Client: The site on chicken interferon lambda-3 mixes exposed hydrophobic side chains with acidic and basic ones. How does a binder cover the oily patches while accommodating the charges beside them? Mine is an 89-residue minibinder.

Target: FPQVTPKKSCSLSKYQFPAPLELKAVWRMKEQFEDIMLLTNRKCNTRLFHRKWDIAELSVPDRITLVEAELDLTITVLTNPTTQRLAETCQQPLAFLTQVQEDLRDCLALEAPSHQPSGKLRHWLQKLKTAKKKETAGCLEASAILHIFQVLNDLRCAAQREDCT

Starting binder: SEEFLRKQIRRALEGLEDDDLDAAFEILDSKIEAEELGLLEPLKAILSFASFSNLMPKEEARRILEKGIEDPFGFQERFKRIKEAYFNQ

This is the structural model for those sequences.
């Protein structure tokens, strides 16, 4: 059967170059969190987002699935921040990331509705699911915020679709 | 000692050449000890740079990192100026 090409692809092109205001808001939140983190004594798994493979090795549906999972954790922790200072700075980043998550979910539903994660992505997603149950809320927050620009770079890669080195 | 501090900062920066944050994270596993050794602010700058470098061309990030390895104590101030220029235009 010839594959029916959608007449319109989902539009993620705006995430190849996220708006400067949104990047500045995320950067400001991260800077404030780092100040808070330096004042607390936590023992956390800071390698939660670590992976041995490059996102560029994944198919585009896998890249979108990966970023959606990263955003799901990040949005969850930003919705319940551990300090009042973070609660104030995370509002604009949270709104932005929520819109990104919605766009990614819509894109998967439109272009790859039956997509299943590849084996290495599925193993990484299981690691993330286990960590959500094992790690404290504060450690999940630290992991998500410390890696937020890695998540945004992963988003750029998913939006570029083909080559994202 | 000053030599110890320089060595630890250089070690963390050298890890970034290979996209490896293990040295920085190992030092931060004991934030009280890192604070007593004067490493918290330098390590914060290194972690911030690892994230911020995703907003610039890879060659530019590499040059900044190489300069930091040559002059570990100067890295924090140079990166601060780069961040300010990027976000304040």
């Amino acid at each position: 059967f010839p594959q029916v090409t959608p007449k319109k692809s989902c539009s993620l092109s705006k995430y190849q170059f996220p708006a400067p205001l949104e990047l500045k808001a995320v950067w400001r939140m991260k800077e404030q969190f780092e100040d808070i983190m330096l004042l607390t004594n936590r023992k956390c798994n800071t390698r939660l987002f670590h992976r041995k493979w490059d996102i560029a090795e994944l198919s585009v549906p896998d890249r979108i699935t990966l970023v959606e999972a990263e955003l799901d954790l990040t949005i969850t922790v930003l919705t319940n921040p551990t300090t009042q200072r973070l609660a104030e700075t995370c509002q604009q980043p949270l709104a932005f990331l929520t819109q990104v998550q919605e766009d990614l979910r819509d894109c998967l539903a439109l272009e790859a509705p039956s997509h299943q994660p590849s084996g290495k992505l599925r193993h990484w997603l299981q690691k993330l699911k286990t960590a959500k149950k094992k790690e404290t809320a504060g450690c999940l927050e630290a992991s998500a915020i410390l890696h937020i620009f890695q998540v945004l770079n992963d988003l750029r890669c998913a939006a570029q679709r083909e080559d994202c080195t | 000692s000053e030599e110890f501090l320089r060595k630890q900062i250089r070690r963390a920066l050298e890890g970034l050449e290979d996209d490896d944050l293990d040295a920085a994270f190992e030092i931060l596993d004991s934030k009280i000890e890192a604070e007593e050794l004067g490493l918290l602010e330098p390590l914060k700058a290194i972690l911030s740079f690892a994230s911020f470098s995703n907003l610039m061309p890879k060659e530019e990030a590499r040059r900044i990192l190489e300069k930091g390895i040559e002059d570990p104590f100067g890295f924090q101030e140079r990166f601060k100026r780069i961040k300010e220029a990027y976000f304040n235009q």

Consultant: Initially, binder Leu40, Leu55 and Phe87 rest against target Leu38, Phe149 and Trp27 respectively, while binder Asp22, Lys44 and Lys83 form salt bridges with target Arg47, Asp35 and Glu31. All structures and binding effects here are computed, with no experimental confirmation.

Client: What does the first step, K44E with F87Y, do?

Consultant: It gives a predicted loss. Binder Lys44 pairs with target Asp35, and binder Phe87 lies against target Leu23, Lys24 and Trp27; the variant cannot be placed reliably. Glutamate may repel that aspartate, but either replacement could be responsible. The starting design remains the current lead.

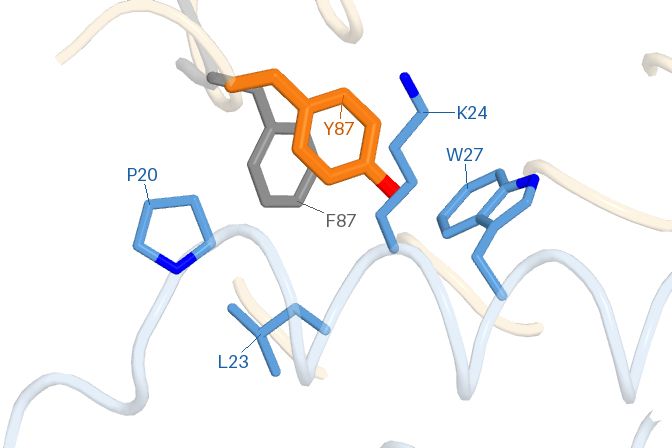
F87Y near target Pro20, Leu23, Lys24 and Trp27, with the old binder overlaid on the new pose, the old side chain gray, the new one orange and target residues blue. Only one of the repeated predictions is pictured each time, with dashes for its possible hydrogen bonds; some don't hold up in repeat predictions, and the text doesn't count them.

Client: And R78A?

Consultant: The predicted effect is negative, so it is dropped. Binder Arg78, in helix 5, has no lasting contact with the target, and the variant's placement is uncertain. The contacts don't explain this result.

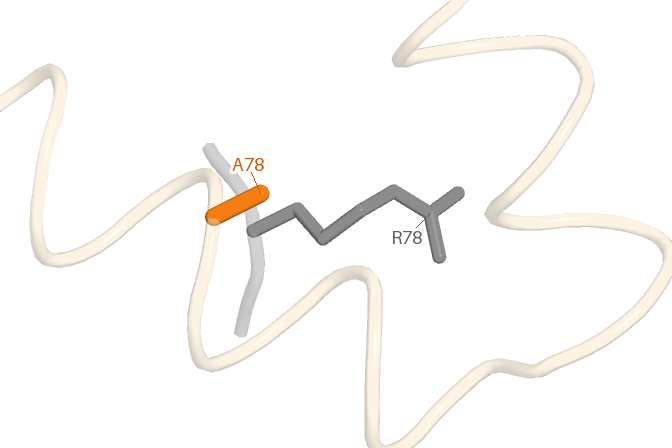
R78A, with the old binder overlaid on the new pose and no target residue near enough to draw.

Client: What about E41W?

Consultant: It is predicted to impair binding and is set aside. Binder Glu41, in helix 3, has no steady target partner, and with tryptophan no dependable pose emerges. The cause is unclear.

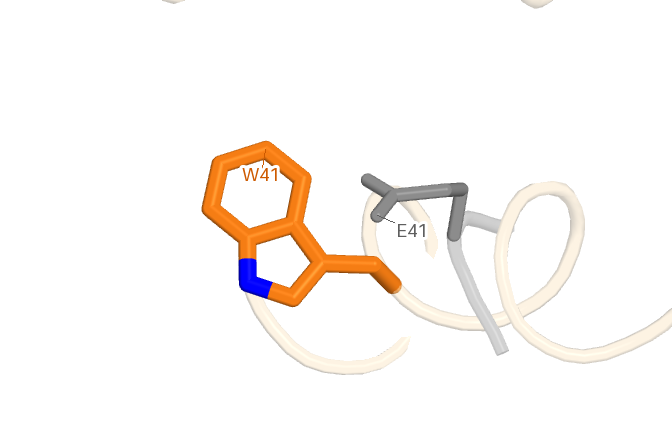
E41W, with the old binder superimposed on the new pose and no target residue within drawing range.

Client: How does S51Q fare?

Consultant: A predicted loss, so serine stays. Binder Ser51, in helix 3, sits against target Lys30. Glutamine's longer polar side chain may fit poorly there, though the variant's pose is too uncertain to tell.

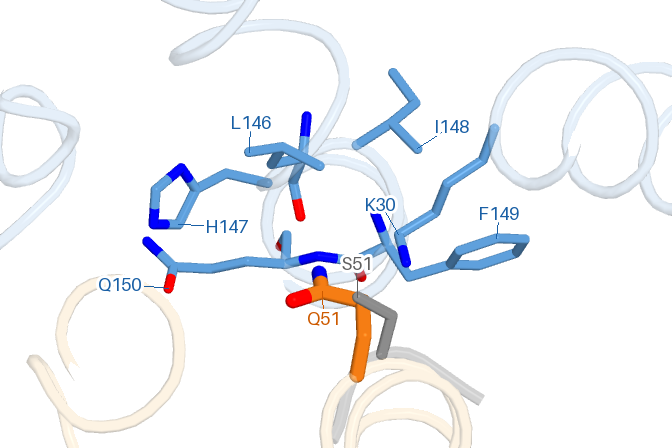
S51Q with target Lys30 and Leu146 through Gln150.

Client: And S53A together with K83W?

Consultant: Predicted binding is essentially unchanged, and the current lead stands. Binder Ser53 has no regular target contact, whereas binder Lys83 leans on target Trp27 and pairs with Glu31. The variant has no reliable pose, so the tie doesn't show that tryptophan replaces those interactions.

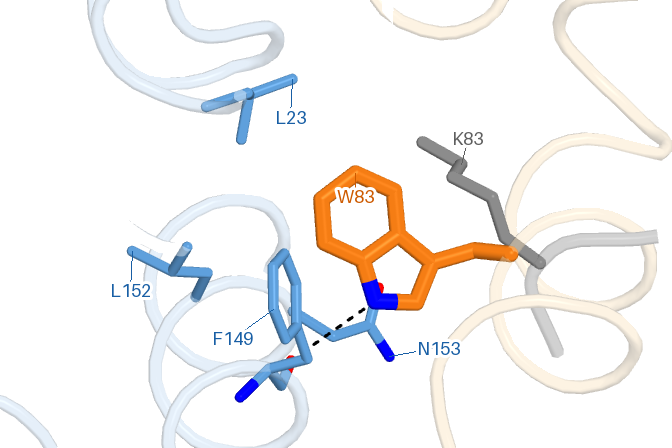
K83W near target Leu23, Phe149, Leu152 and Asn153, with the old binder overlaid on the new pose.

Client: What happens with S51V?

Consultant: It brings a large predicted gain and becomes the current lead. Valine keeps serine's contact with target Lys30 and also reaches Leu146 and Phe149. A compact nonpolar side chain plausibly suits this hydrophobic patch better than glutamine does. Elsewhere, binder Leu21 now meets target His147, and binder Phe25 gains target Cys44 and Ala142, suggesting that helix 2 also seats better.

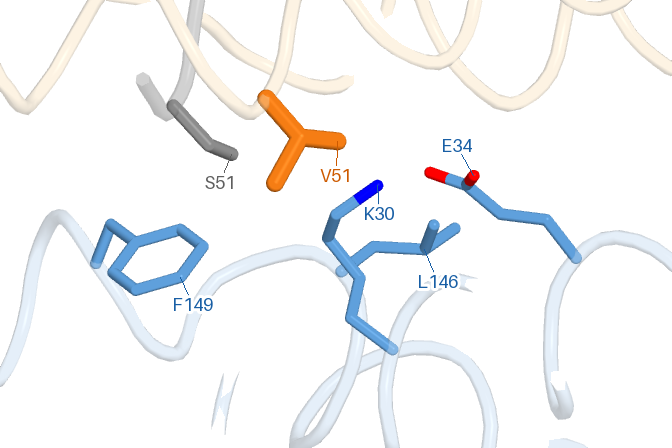
S51V among target Lys30, Glu34, Leu146 and Phe149.

Client: How about L21Q with F25Y?

Consultant: The predicted effect is probably negative, and the pair isn't kept. Binder Gln21 retains leucine's contact with target His147, adding a backbone hydrogen bond to it and a contact with Gln150. Binder Tyr25 hydrogen-bonds to the backbone of target Ser143 but loses phenylalanine's contacts with Thr46 and Ala142. Binder Asn54 also loses its backbone hydrogen bond to target Asn153. The new polar bonds may not repay those losses.

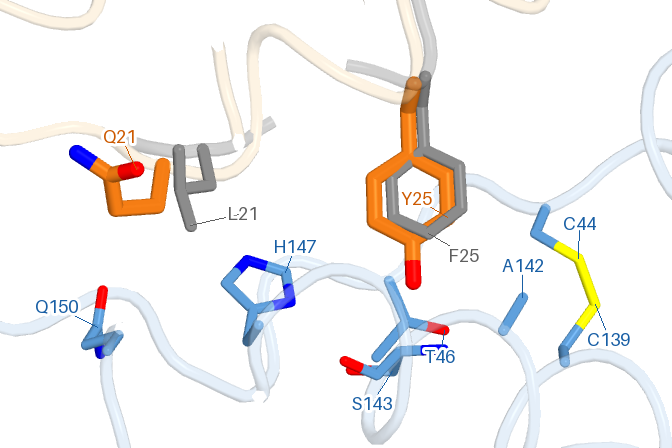
F25Y and L21Q with target residues including Cys44, Ala142, Ser143, His147 and Gln150.

Client: What follows from V51S with N54L?

Consultant: This step is predicted to improve binding, and both replacements carry forward. Binder Ser51 gives up valine's hydrophobic contacts but hydrogen-bonds to target Lys30 and the backbone of Leu146. Binder Leu54, in helix 3, lies against target Phe149 and Gln150 as asparagine does.

Because position 51 is back to serine, the current lead differs from the start only by N54L, which therefore earns the predicted gain over the start. Leucine is presumably a better partner for the aromatic ring than a polar amide. Binder Val51 combined with Leu54 remains untried.

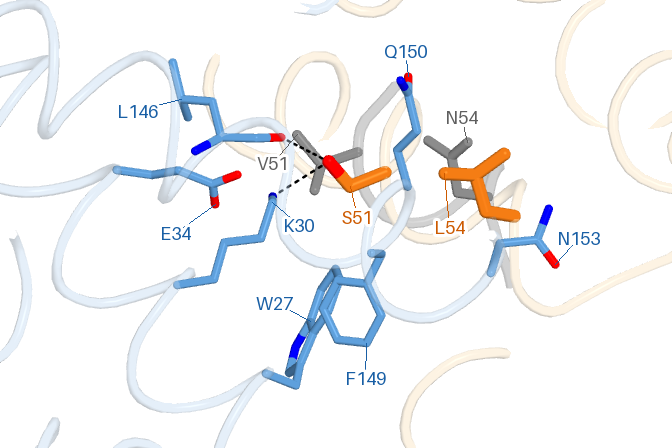
V51S and N54L with target residues including Lys30, Leu146, Phe149, Gln150 and Asn153.

Client: And L21Q combined with R78A?

Consultant: The predicted effect is positive, making this the current lead. Binder Gln21 touches target His147 just as leucine does, and binder position 78 has no steady target contact before or after. Binder Phe25 regains a contact with target Ser143, but that explains little. Both replacements appear in earlier rejected steps, so their effects may depend on the surrounding sequence, and neither can take sole credit.

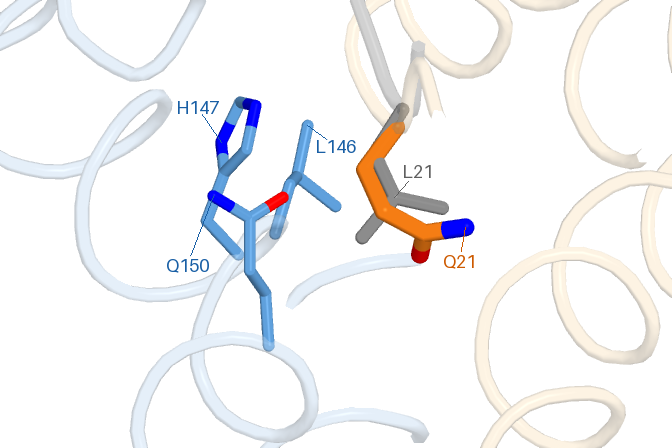
L21Q beside target Leu146, His147 and Gln150.

Client: What do L28F and L47V do?

Consultant: They produce a large predicted loss and are discarded. Binder Leu28, in helix 2, rests on target Met37 and Leu38; phenylalanine extends to Glu34 and Leu146 too. Binder Leu47 sits against target Glu34, which the shorter valine only grazes. Meanwhile binder Gln21 loses target His147, and binder Phe25 loses target Cys44 and Ala142. The ring may displace helix 2, valine may leave a gap, or both.

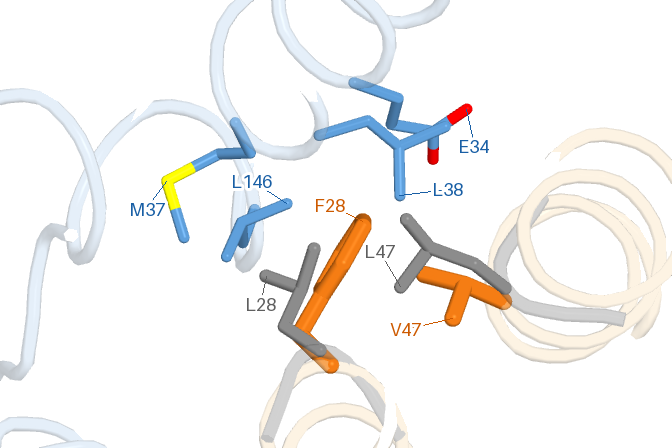
L28F and L47V with target Glu34, Met37, Leu38 and Leu146.

Client: And L28F with I32E?

Consultant: That pair is predicted to impair binding severely, so the current lead holds. The binder shifts: its Phe28 keeps target Leu38, loses Met37 and makes a backbone hydrogen bond to Lys43. Binder position 32 has no steady target partner either way, while binder Gln21 and Asp22 both lose target His147. Two large predicted losses sharing L28F suggest that the ring is too bulky, although neither isolates it.

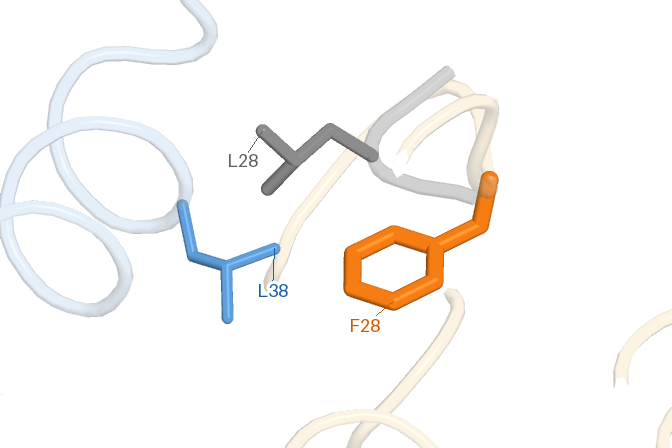
L28F beside target Leu38, with the old binder overlaid on the new pose.

Client: What about D22Q with K31F?

Consultant: The predicted effect is strongly negative, and neither is kept. Binder Asp22 forms a salt bridge with target Arg47 and a hydrogen bond with His147; neutral glutamine merely brushes target Thr46 and Arg47. Binder Lys31 hydrogen-bonds to the backbone of target Met37 and Thr40. Phenylalanine contacts target Met37, Leu38 and Asn41, but its ring cannot donate those bonds. Losing either polar anchor on helix 2 could account for the result.

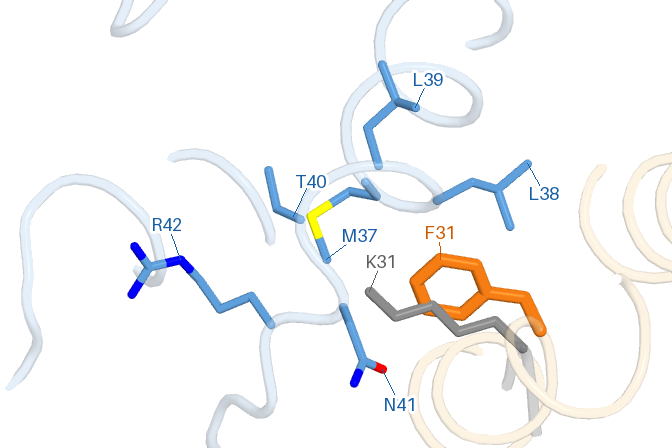
K31F alongside target Met37 through Arg42.

Client: How do Q21L and F25M fare?

Consultant: The predicted effect is about neutral, leaving the current lead in place. Binder Leu21 keeps glutamine's contact with target His147. Binder Met25 touches target Thr46 and Leu146, whereas phenylalanine covers Cys44, Ala142, Ser143 and Leu146. New contacts elsewhere, including a hydrogen bond from binder Asp22 to target His50, may compensate.

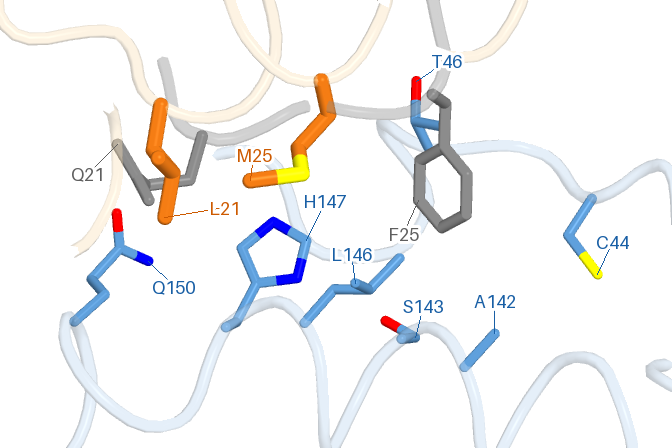
F25M and Q21L with target residues including Cys44, Thr46, Leu146 and His147.

Client: And K44F with S48K?

Consultant: A large predicted loss, so both are rejected. In helix 3, binder Lys44 pairs with target Asp35 and hydrogen-bonds to the backbone of Glu31. Binder Ser48 touches target Trp27 and hydrogen-bonds to Glu34. The variant cannot be positioned with confidence. Phenylalanine cannot make the salt bridge, and the new lysine may be too long or be repelled by target Lys30.

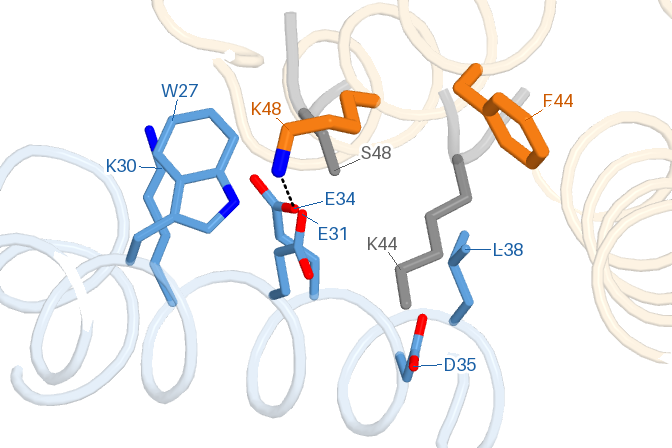
S48K and K44F with target Trp27, Lys30, Glu31, Glu34, Asp35 and Leu38.

Client: Which design comes out best overall?

Consultant: The one carrying L21Q, N54L and R78A. It shows a large predicted gain over the start, and its interface is modelled with confidence.

Final binder: SEEFLRKQIRRALEGLEDDDQDAAFEILDSKIEAEELGLLEPLKAILSFASFSLLMPKEEARRILEKGIEDPFGFQEAFKRIKEAYFNQ

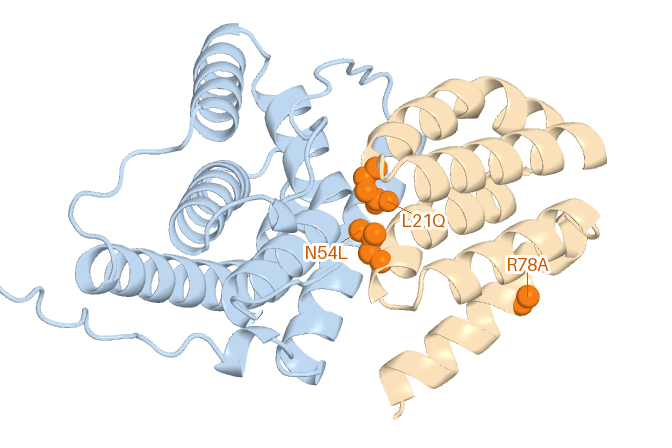
The whole final complex, with the target pale blue, the binder pale orange and the side chains changed by L21Q, N54L and R78A as orange spheres.

Client: So what does this target want from a binder?

Consultant: The predictions favor nonpolar cover around target Phe149. Leucine at binder position 54 does best, and valine at 51 helps separately. On the binder's helix 2, they favor Phe25 against target Cys44 and Leu146, with methionine tolerated alongside Q21L, and binder Leu28 against target Met37 and Leu38. Either glutamine or leucine at binder position 21 can meet target His147. Binder Phe52, Phe79, Lys83 and Phe87 surround target Trp27, though their individual contributions are untested.

Around that packing, the favored design matches charges: binder Asp20 and Asp22 with target Arg47, binder Lys44 with target Asp35, and binder Lys83 with target Glu31. Binder Lys31 and Ser48 supply hydrogen bonds.

On the binder, the predictions disfavor glutamine at 51 and tryptophan at 41. Paired replacements also argue, less specifically, against enlarging Leu28, shortening Leu47, or exchanging the polar anchors at 22, 31, 44 and 48.